Designing a minibinder for a RidA family protein

Target, a RidA family protein: MITRYGSGARMSLAVSYRGLFETAGIVAEDLQQDVQGQLRQALSVIDGLMVQANVGKAQLTRVQMWLADYRHFDLVNEVYDAWLQGCAKPVRACVGADLGAGYLVEVQVFAVCTGCPDSL

Starting binder: NKNGLGKLSKEEKQLLLAIIGGIILKIMKEIIRENPDDPEKVKEFRDRLREVIIKLIEKDPDDKEFLEQLLDVVDKAAEMAQEEVEAEVAAAQ

Folding the sequences together gives this model.
Amino acid sequence: MITRYGSGARMSLAVSYRGLFETAGIVAEDLQQDVQGQLRQALSVIDGLMVQANVGKAQLTRVQMWLADYRHFDLVNEVYDAWLQGCAKPVRACVGADLGAGYLVEVQVFAVCTGCPDSL
Amino acid sequence: NKNGLGKLSKEEKQLLLAIIGGIILKIMKEIIRENPDDPEKVKEFRDRLREVIIKLIEKDPDDKEFLEQLLDVVDKAAEMAQEEVEAEVAAAQ
Repeated sequence: MITRYGSGARMSLAVSYRGLFETAGIVAEDLQQDVQGQLRQALSVIDGLMVQANVGKAQLTRVQMWLADYRHFDLVNEVYDAWLQGCAKPVRACVGADLGAGYLVEVQVFAVCTGCPDSL
Repeated sequence: NKNGLGKLSKEEKQLLLAIIGGIILKIMKEIIRENPDDPEKVKEFRDRLREVIIKLIEKDPDDKEFLEQLLDVVDKAAEMAQEEVEAEVAAAQ
């Protein structure tokens, strides 16, 4: 069984299946913010999806980050490190990419989901 | 904004649910961090949110599905906030 969170006409914001959880690439809604503000907002959406799926940060296995400007790497790490304070760290990739108009950062997360249907 | 939920698409309601859930989790974690010797404080906040949401379900049956999802989020967020702050404290020791 596949559980879908935030399903829309084209995609879901997150899915869980077979003990796994993953999000779409999540971006901020308010693009007037600097890169740290955009990241905080994207991570807040991810937090909400994780709450809906009953997935805690200690269950994260992978975080993928894309930056419109790689010079922002240290700025995003400040927010990211605070977001994972006290947690075992997932694997991570953080790379530069063309994200389109106004988007400074995009985040996708993956986790194990012990409370979801067909969990291992 | 809960007012005018009938004007929001299903997609917009689901994004709003995620946004609200993230905010609730953050607030509950702050309550727990600020009240380390009073584990009932976050439960009091959860119960106040539940009471408001239950009253809203009674007043507006058209939004019942969304508001029931929000109740579930409030309950899950309270448990997750407690677990995450406990993990933070354990890691600092």

All structures and binding effects here come from computational prediction, not measurement.

1. What do E11->Q, L15->A, G21->K and E88->Q do to the starting binder, the first template? E11 touches target G8 and hydrogen-bonds to A9's backbone, L15 meets target E29 and V45, and G21 and E88 only graze the target. Prediction: The mutant ranks far worse. No reliable pose emerges, so no single mutation can be blamed.

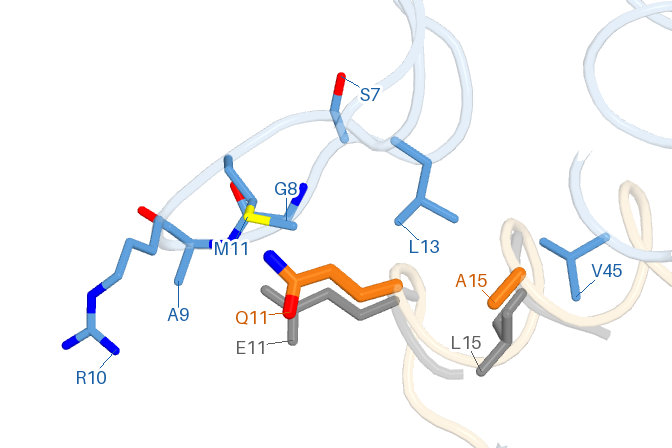
E11->Q and L15->A overlaid on the template's pose near target G8, A9 and V45, with old side chains gray, new ones orange and target residues blue. Only one of the repeated predictions is pictured each time, with dashes for its possible hydrogen bonds; the text counts only contacts that most of the models share.

2. What about K76->H and M80->L? Both helix 3 residues touch target V51 and N54, and K76 hydrogen-bonds to Q52's backbone. Prediction: Binding improves, and this becomes the template. H76 adds a hydrogen bond to target V51's backbone, L80 reaches V55, and binder E84 forms a salt bridge with target K57. A closer fit may explain the gain.

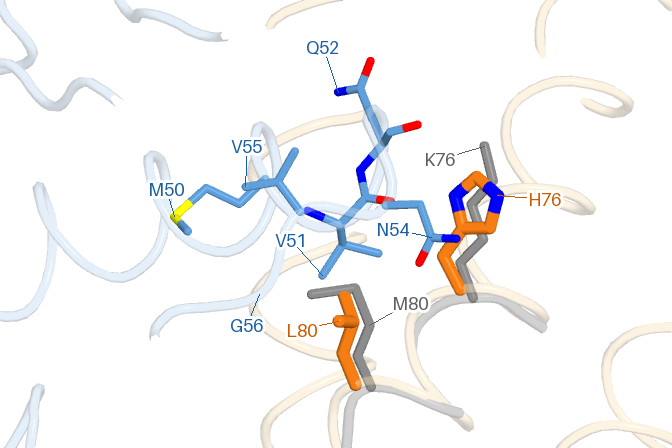
M80->L and K76->H beside target V51, Q52, N54 and V55.

3. How do Q14->L and E84->Q fare? Q14 hydrogen-bonds to target G6's backbone, and E84 pairs with target K57. Prediction: Together they weaken binding. L14 rests against target G6 and S7, and Q84 still touches K57, but the hydrogen bond and salt bridge are gone. Either loss could matter.

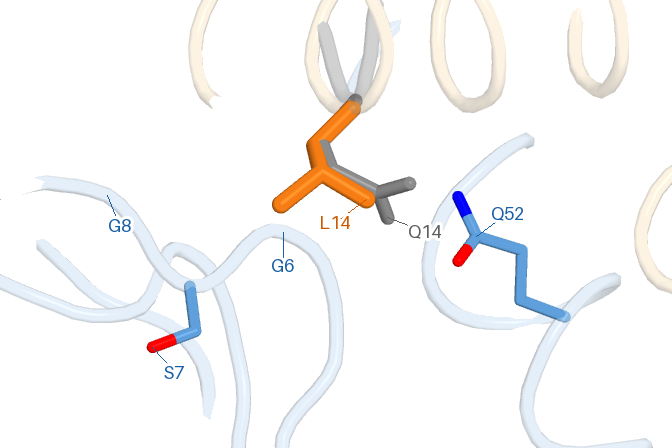
Q14->L near target G6 and S7.

4. What follows from L15->V and H76->W? L15 contacts target E29, while H76 bonds to the backbone of target V51 and Q52. Prediction: The ranking drops sharply, with no trustworthy pose. Tryptophan may be too bulky here, though the shorter valine could also contribute.

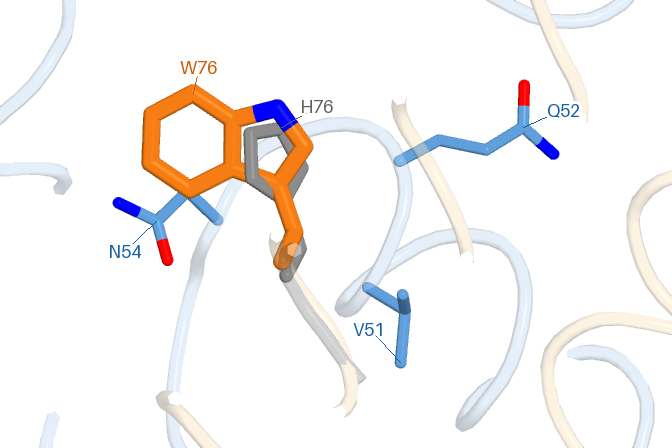
H76->W near target V51, Q52 and N54.

5. What happens with E79->Y and A91->L? E79 grazes target N54, and A91 sits against target G86. Prediction: Binding is reduced. Y79 gains little contact and L91 extends to target C87, but binder E84 loses its salt bridge and L25 leaves target D47. The added bulk may shift the binder.

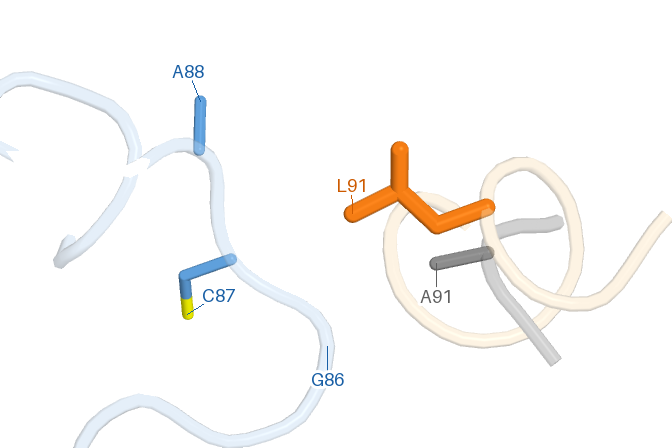
A91->L near target G86 and C87, with the old binder overlaid on the new pose.

6. How does the binder respond to E11->D, L25->I, A77->L and A92->M? E11 holds target G8 and A9, L25 covers target D47 and V51, A77 brushes V51, and A92 has no stable contact. Prediction: It ranks far worse and lacks a dependable pose. Aspartate may be too short to reach target A9, but the mutations cannot be separated.

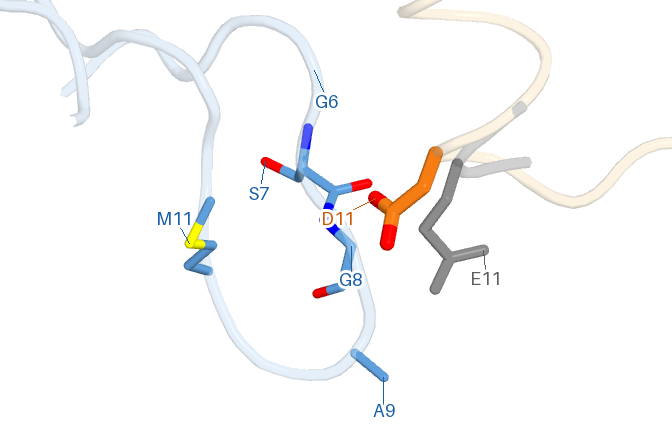
E11->D overlaid on the template's pose near target G8 and A9.

7. What comes of A18->Q, L25->F, E88->P and A91->S? On the target, A18 touches L49, L25 meets D47 and V51, E88 grazes Q85, and A91 contacts G86. Prediction: Binding is greatly reduced, and no pose is convincing. Glutamine could crowd the target's helix, and proline could distort binder helix 3.

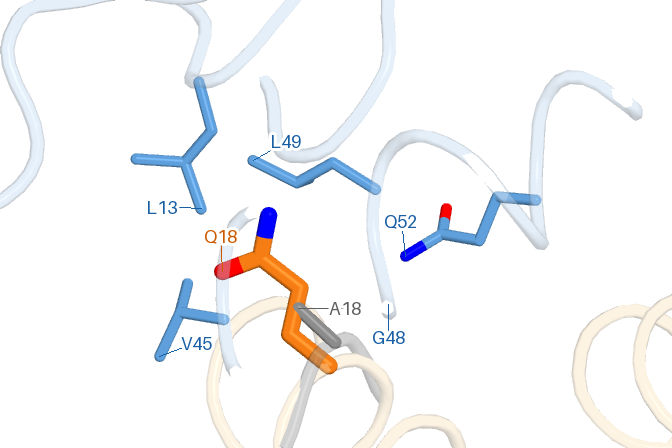
A18->Q overlaid on the template's pose near target V45, G48 and L49.

8. Where do Q14->Y and H76->L lead? Q14 bonds to the target backbone at G6, and H76 at V51 and Q52. Prediction: The mutant ranks far worse. Both new side chains touch the target without those hydrogen bonds, and binder E84's salt bridge and V73's contacts disappear. Exposed backbone probably prefers polar partners here.

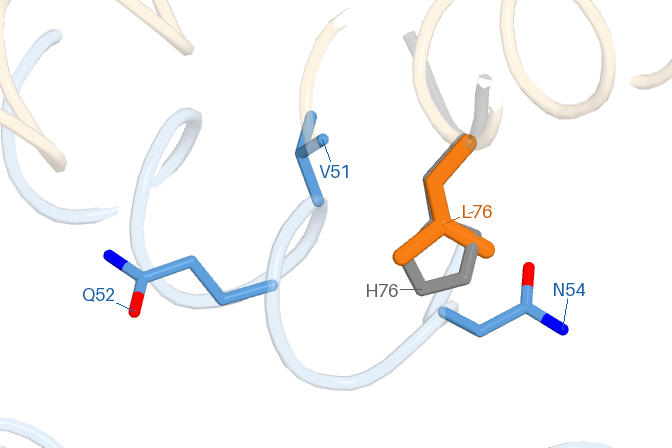
H76->L beside target V51, Q52 and N54.

9. What is the effect of L17->A and L25->D? L17 lies against target Q52, and L25 against D47 and V51. Prediction: The pair weakens binding. A17 loses contact, and D25 puts a negative charge beside target D47. Lost packing and repulsion are both plausible causes.

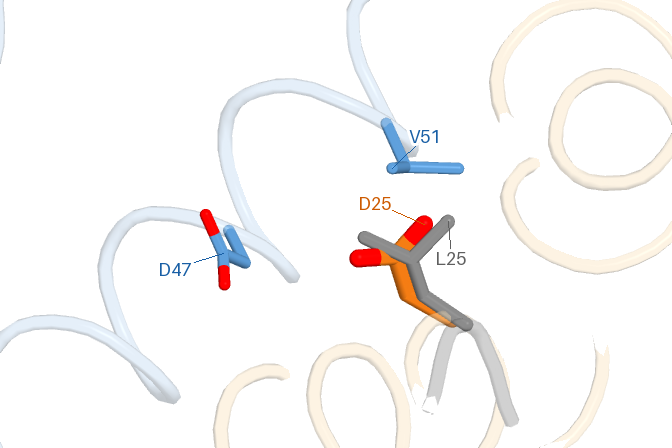
L25->D beside target D47 and V51.

10. How do E11->L, L15->F, L25->I and A91->V compare? On the target, E11 contacts G8 and A9, L15 meets E29, L25 covers D47 and V51, and A91 touches G86. Prediction: This mutant falls far below the template, without a credible pose. Leucine cannot make E11's side-chain hydrogen bond, one of several possible causes.

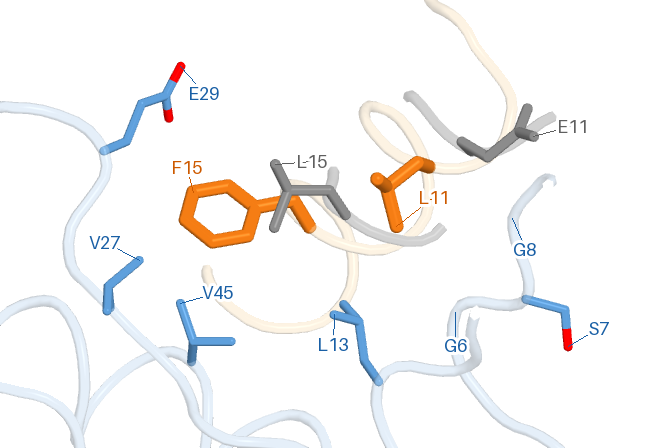
E11->L and L15->F near target G8, L13, E29 and V45.

11. What do L80->S and A87->I bring? L80 nestles among target V51, N54 and V55, while A87 skims target G86. Prediction: Binding weakens greatly. I87 gains contact with target G86 and C87, but S80 hardly reaches V51, and binder H76 loses its bond to target Q52. Serine probably leaves this patch underfilled.

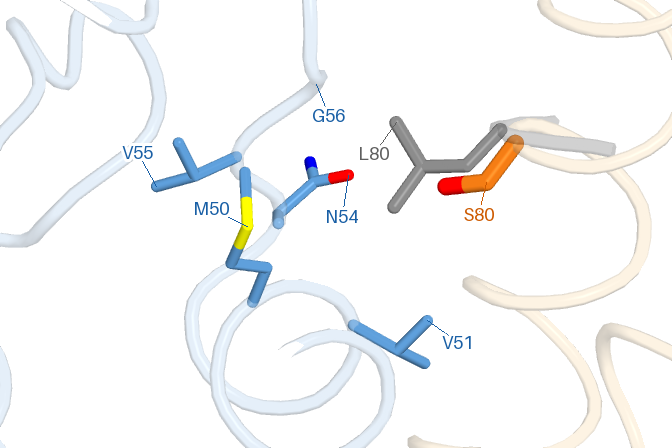
L80->S near target V51, N54 and V55.

12. What about L80->H with A91->S? L80 covers target V51, N54 and V55, and A91 meets G86. Prediction: Binding is essentially unchanged. H80 covers the same patch and hydrogen-bonds to target N54, and S91 bonds to target Q85. Binder H76 loses its bond to target Q52, perhaps offsetting these gains.

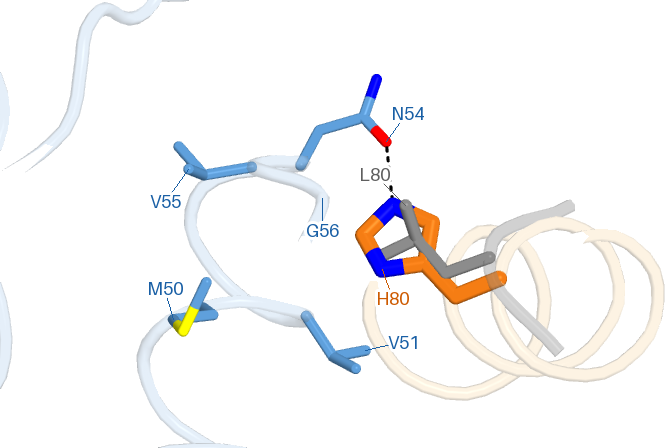
L80->H beside target V51, N54 and V55.

13. How do G21->A, L25->Y, H76->K and A87->I fare? G21 and A87 graze target G48 and G86 respectively, L25 covers target D47 and V51, and H76 bonds to V51 and Q52. Prediction: The mutant ranks better and becomes the template. On the target, A21 settles onto G48, Y25 keeps leucine's partners, K76 retains the Q52 bond, and I87 covers G86 and C87. Filling space beside target glycines may help, though no mutation is isolated.

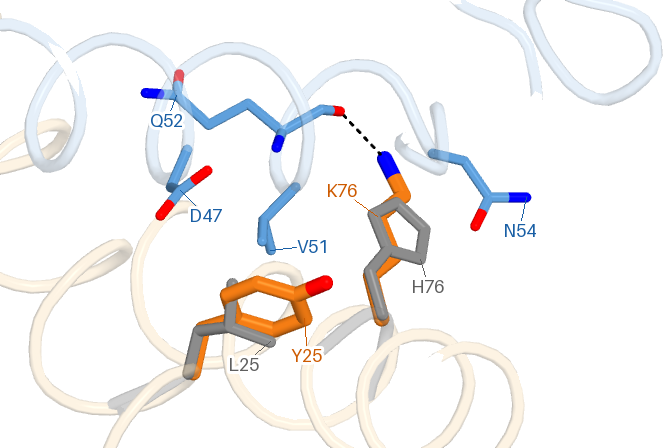
H76->K and L25->Y near target D47, V51, Q52 and N54.

14. What results from K26->N and E84->Q? K26 has no lasting target contact, and E84 forms the salt bridge with target K57. Prediction: They strengthen binding and are carried into the template. N26 hydrogen-bonds to target D47, while Q84 stays against K57 and bonds to Q85's backbone. These bonds may outweigh the salt bridge. Mutant 3 also carried Q84, but lacked them and had L14.

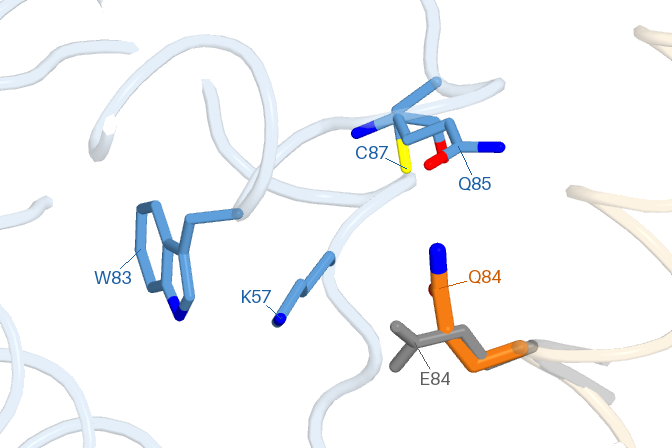
E84->Q near target K57 and Q85.

15. What do A21->G, Y25->F, V42->L and I87->E do? On the target, A21 meets G48, Y25 covers D47 and V51, and I87 covers G86 and C87; V42 makes no steady contact. Prediction: Binding is reduced. F25 keeps tyrosine's partners and L42 stays clear, but G21 and E87 scarcely reach the target, and binder Q84 loses its hydrogen bond. Thinner packing is a likely cause.

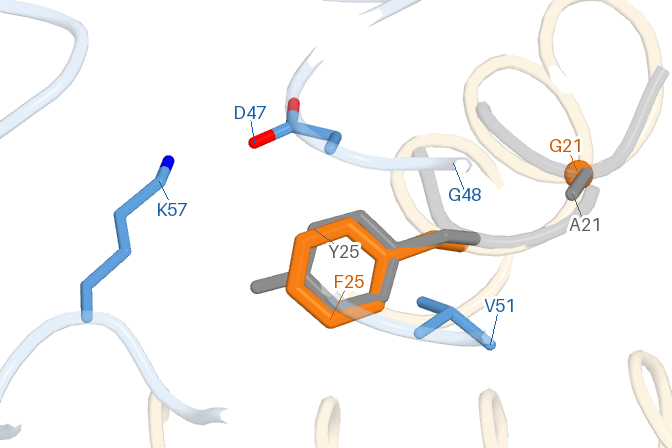
Y25->F and A21->G near target D47, G48 and V51.

16. How about Q14->E and I20->L? Q14 touches target G6, while I20 has no regular target partner. Prediction: The ranking holds about level. E14 hydrogen-bonds to target G6's backbone without evident benefit, and L20 remains out of contact.

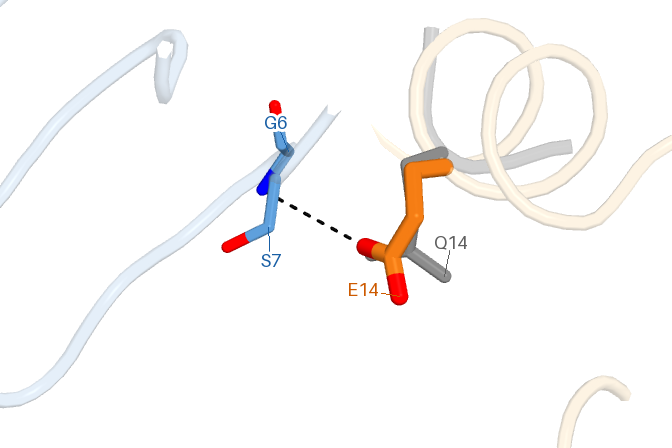
Q14->E beside target G6 and S7.

17. And Q14->E with I27->T? Q14 rests on target G6, and I27 makes no consistent contact. Prediction: Binding stays about the same. T27 finds no partner, and E14 touches target G6 without the hydrogen bond, suggesting that bond is marginal.

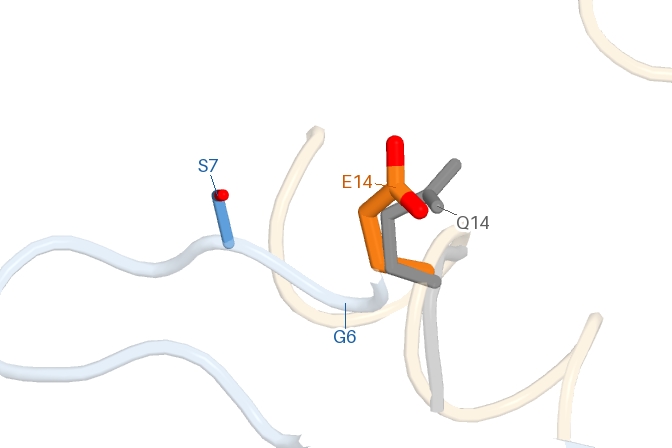
Q14->E near target G6 and S7.

18. What happens with L80->M and I87->A? L80 covers target V51, N54 and V55, and I87 covers G86 and C87. Prediction: The mutant ranks worse. M80 keeps leucine's partners, but A87 only brushes target G86. Binder A77 leaves target V51, and Q84 loses its hydrogen bond. The smaller residue at 87 may be responsible.

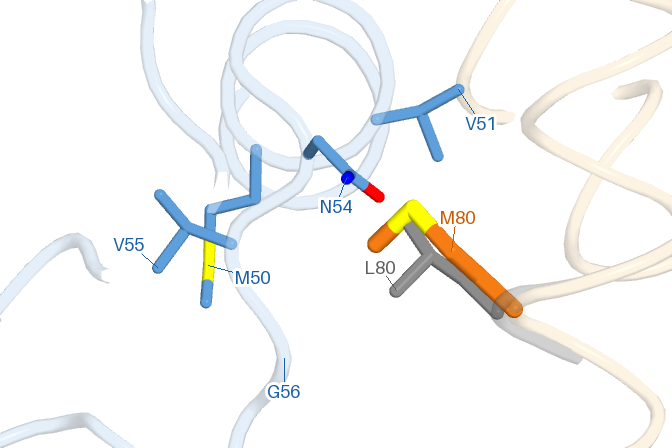
L80->M beside target V51, N54 and V55.

Mutant 14 is the best design, ranking far better than the start with a confidently predicted interface. Its net mutations are G21->A, L25->Y, K26->N, M80->L, E84->Q and A87->I.

Final binder: NKNGLGKLSKEEKQLLLAIIAGIIYNIMKEIIRENPDDPEKVKEFRDRLREVIIKLIEKDPDDKEFLEQLLDVVDKAAELAQEQVEIEVAAAQ

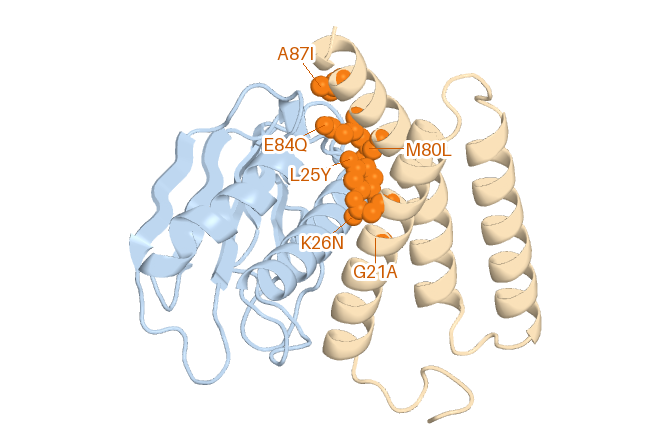
The final complex, with the target pale blue, the binder pale orange and side chains that differ from the start as orange spheres.

The predictions favor binder helices 1 and 3 meeting around target V51, although paired and grouped mutations leave individual preferences tentative. On helix 1, they favor E11 at target G8 and A9, glutamine or glutamate at 14, L17 against target Q52, and alanines at 18 and 21 against target L49 and G48. Binder Y25 and N26 supply packing and a hydrogen bond at target D47.

On helix 3, they favor a hydrogen-bond donor at 76 for target Q52's backbone, and leucine or possibly histidine at 80 to cover target V51, N54 and V55. Polar Q84 suits target K57 and Q85, while nonpolar I87 and small A91 fit the loop at target G86.

The predictions argue against replacing binder E11 or L15, and against large hydrophobic side chains at 14 or 76, a negative charge at 25, serine at 80, and alanine or glutamate at 87.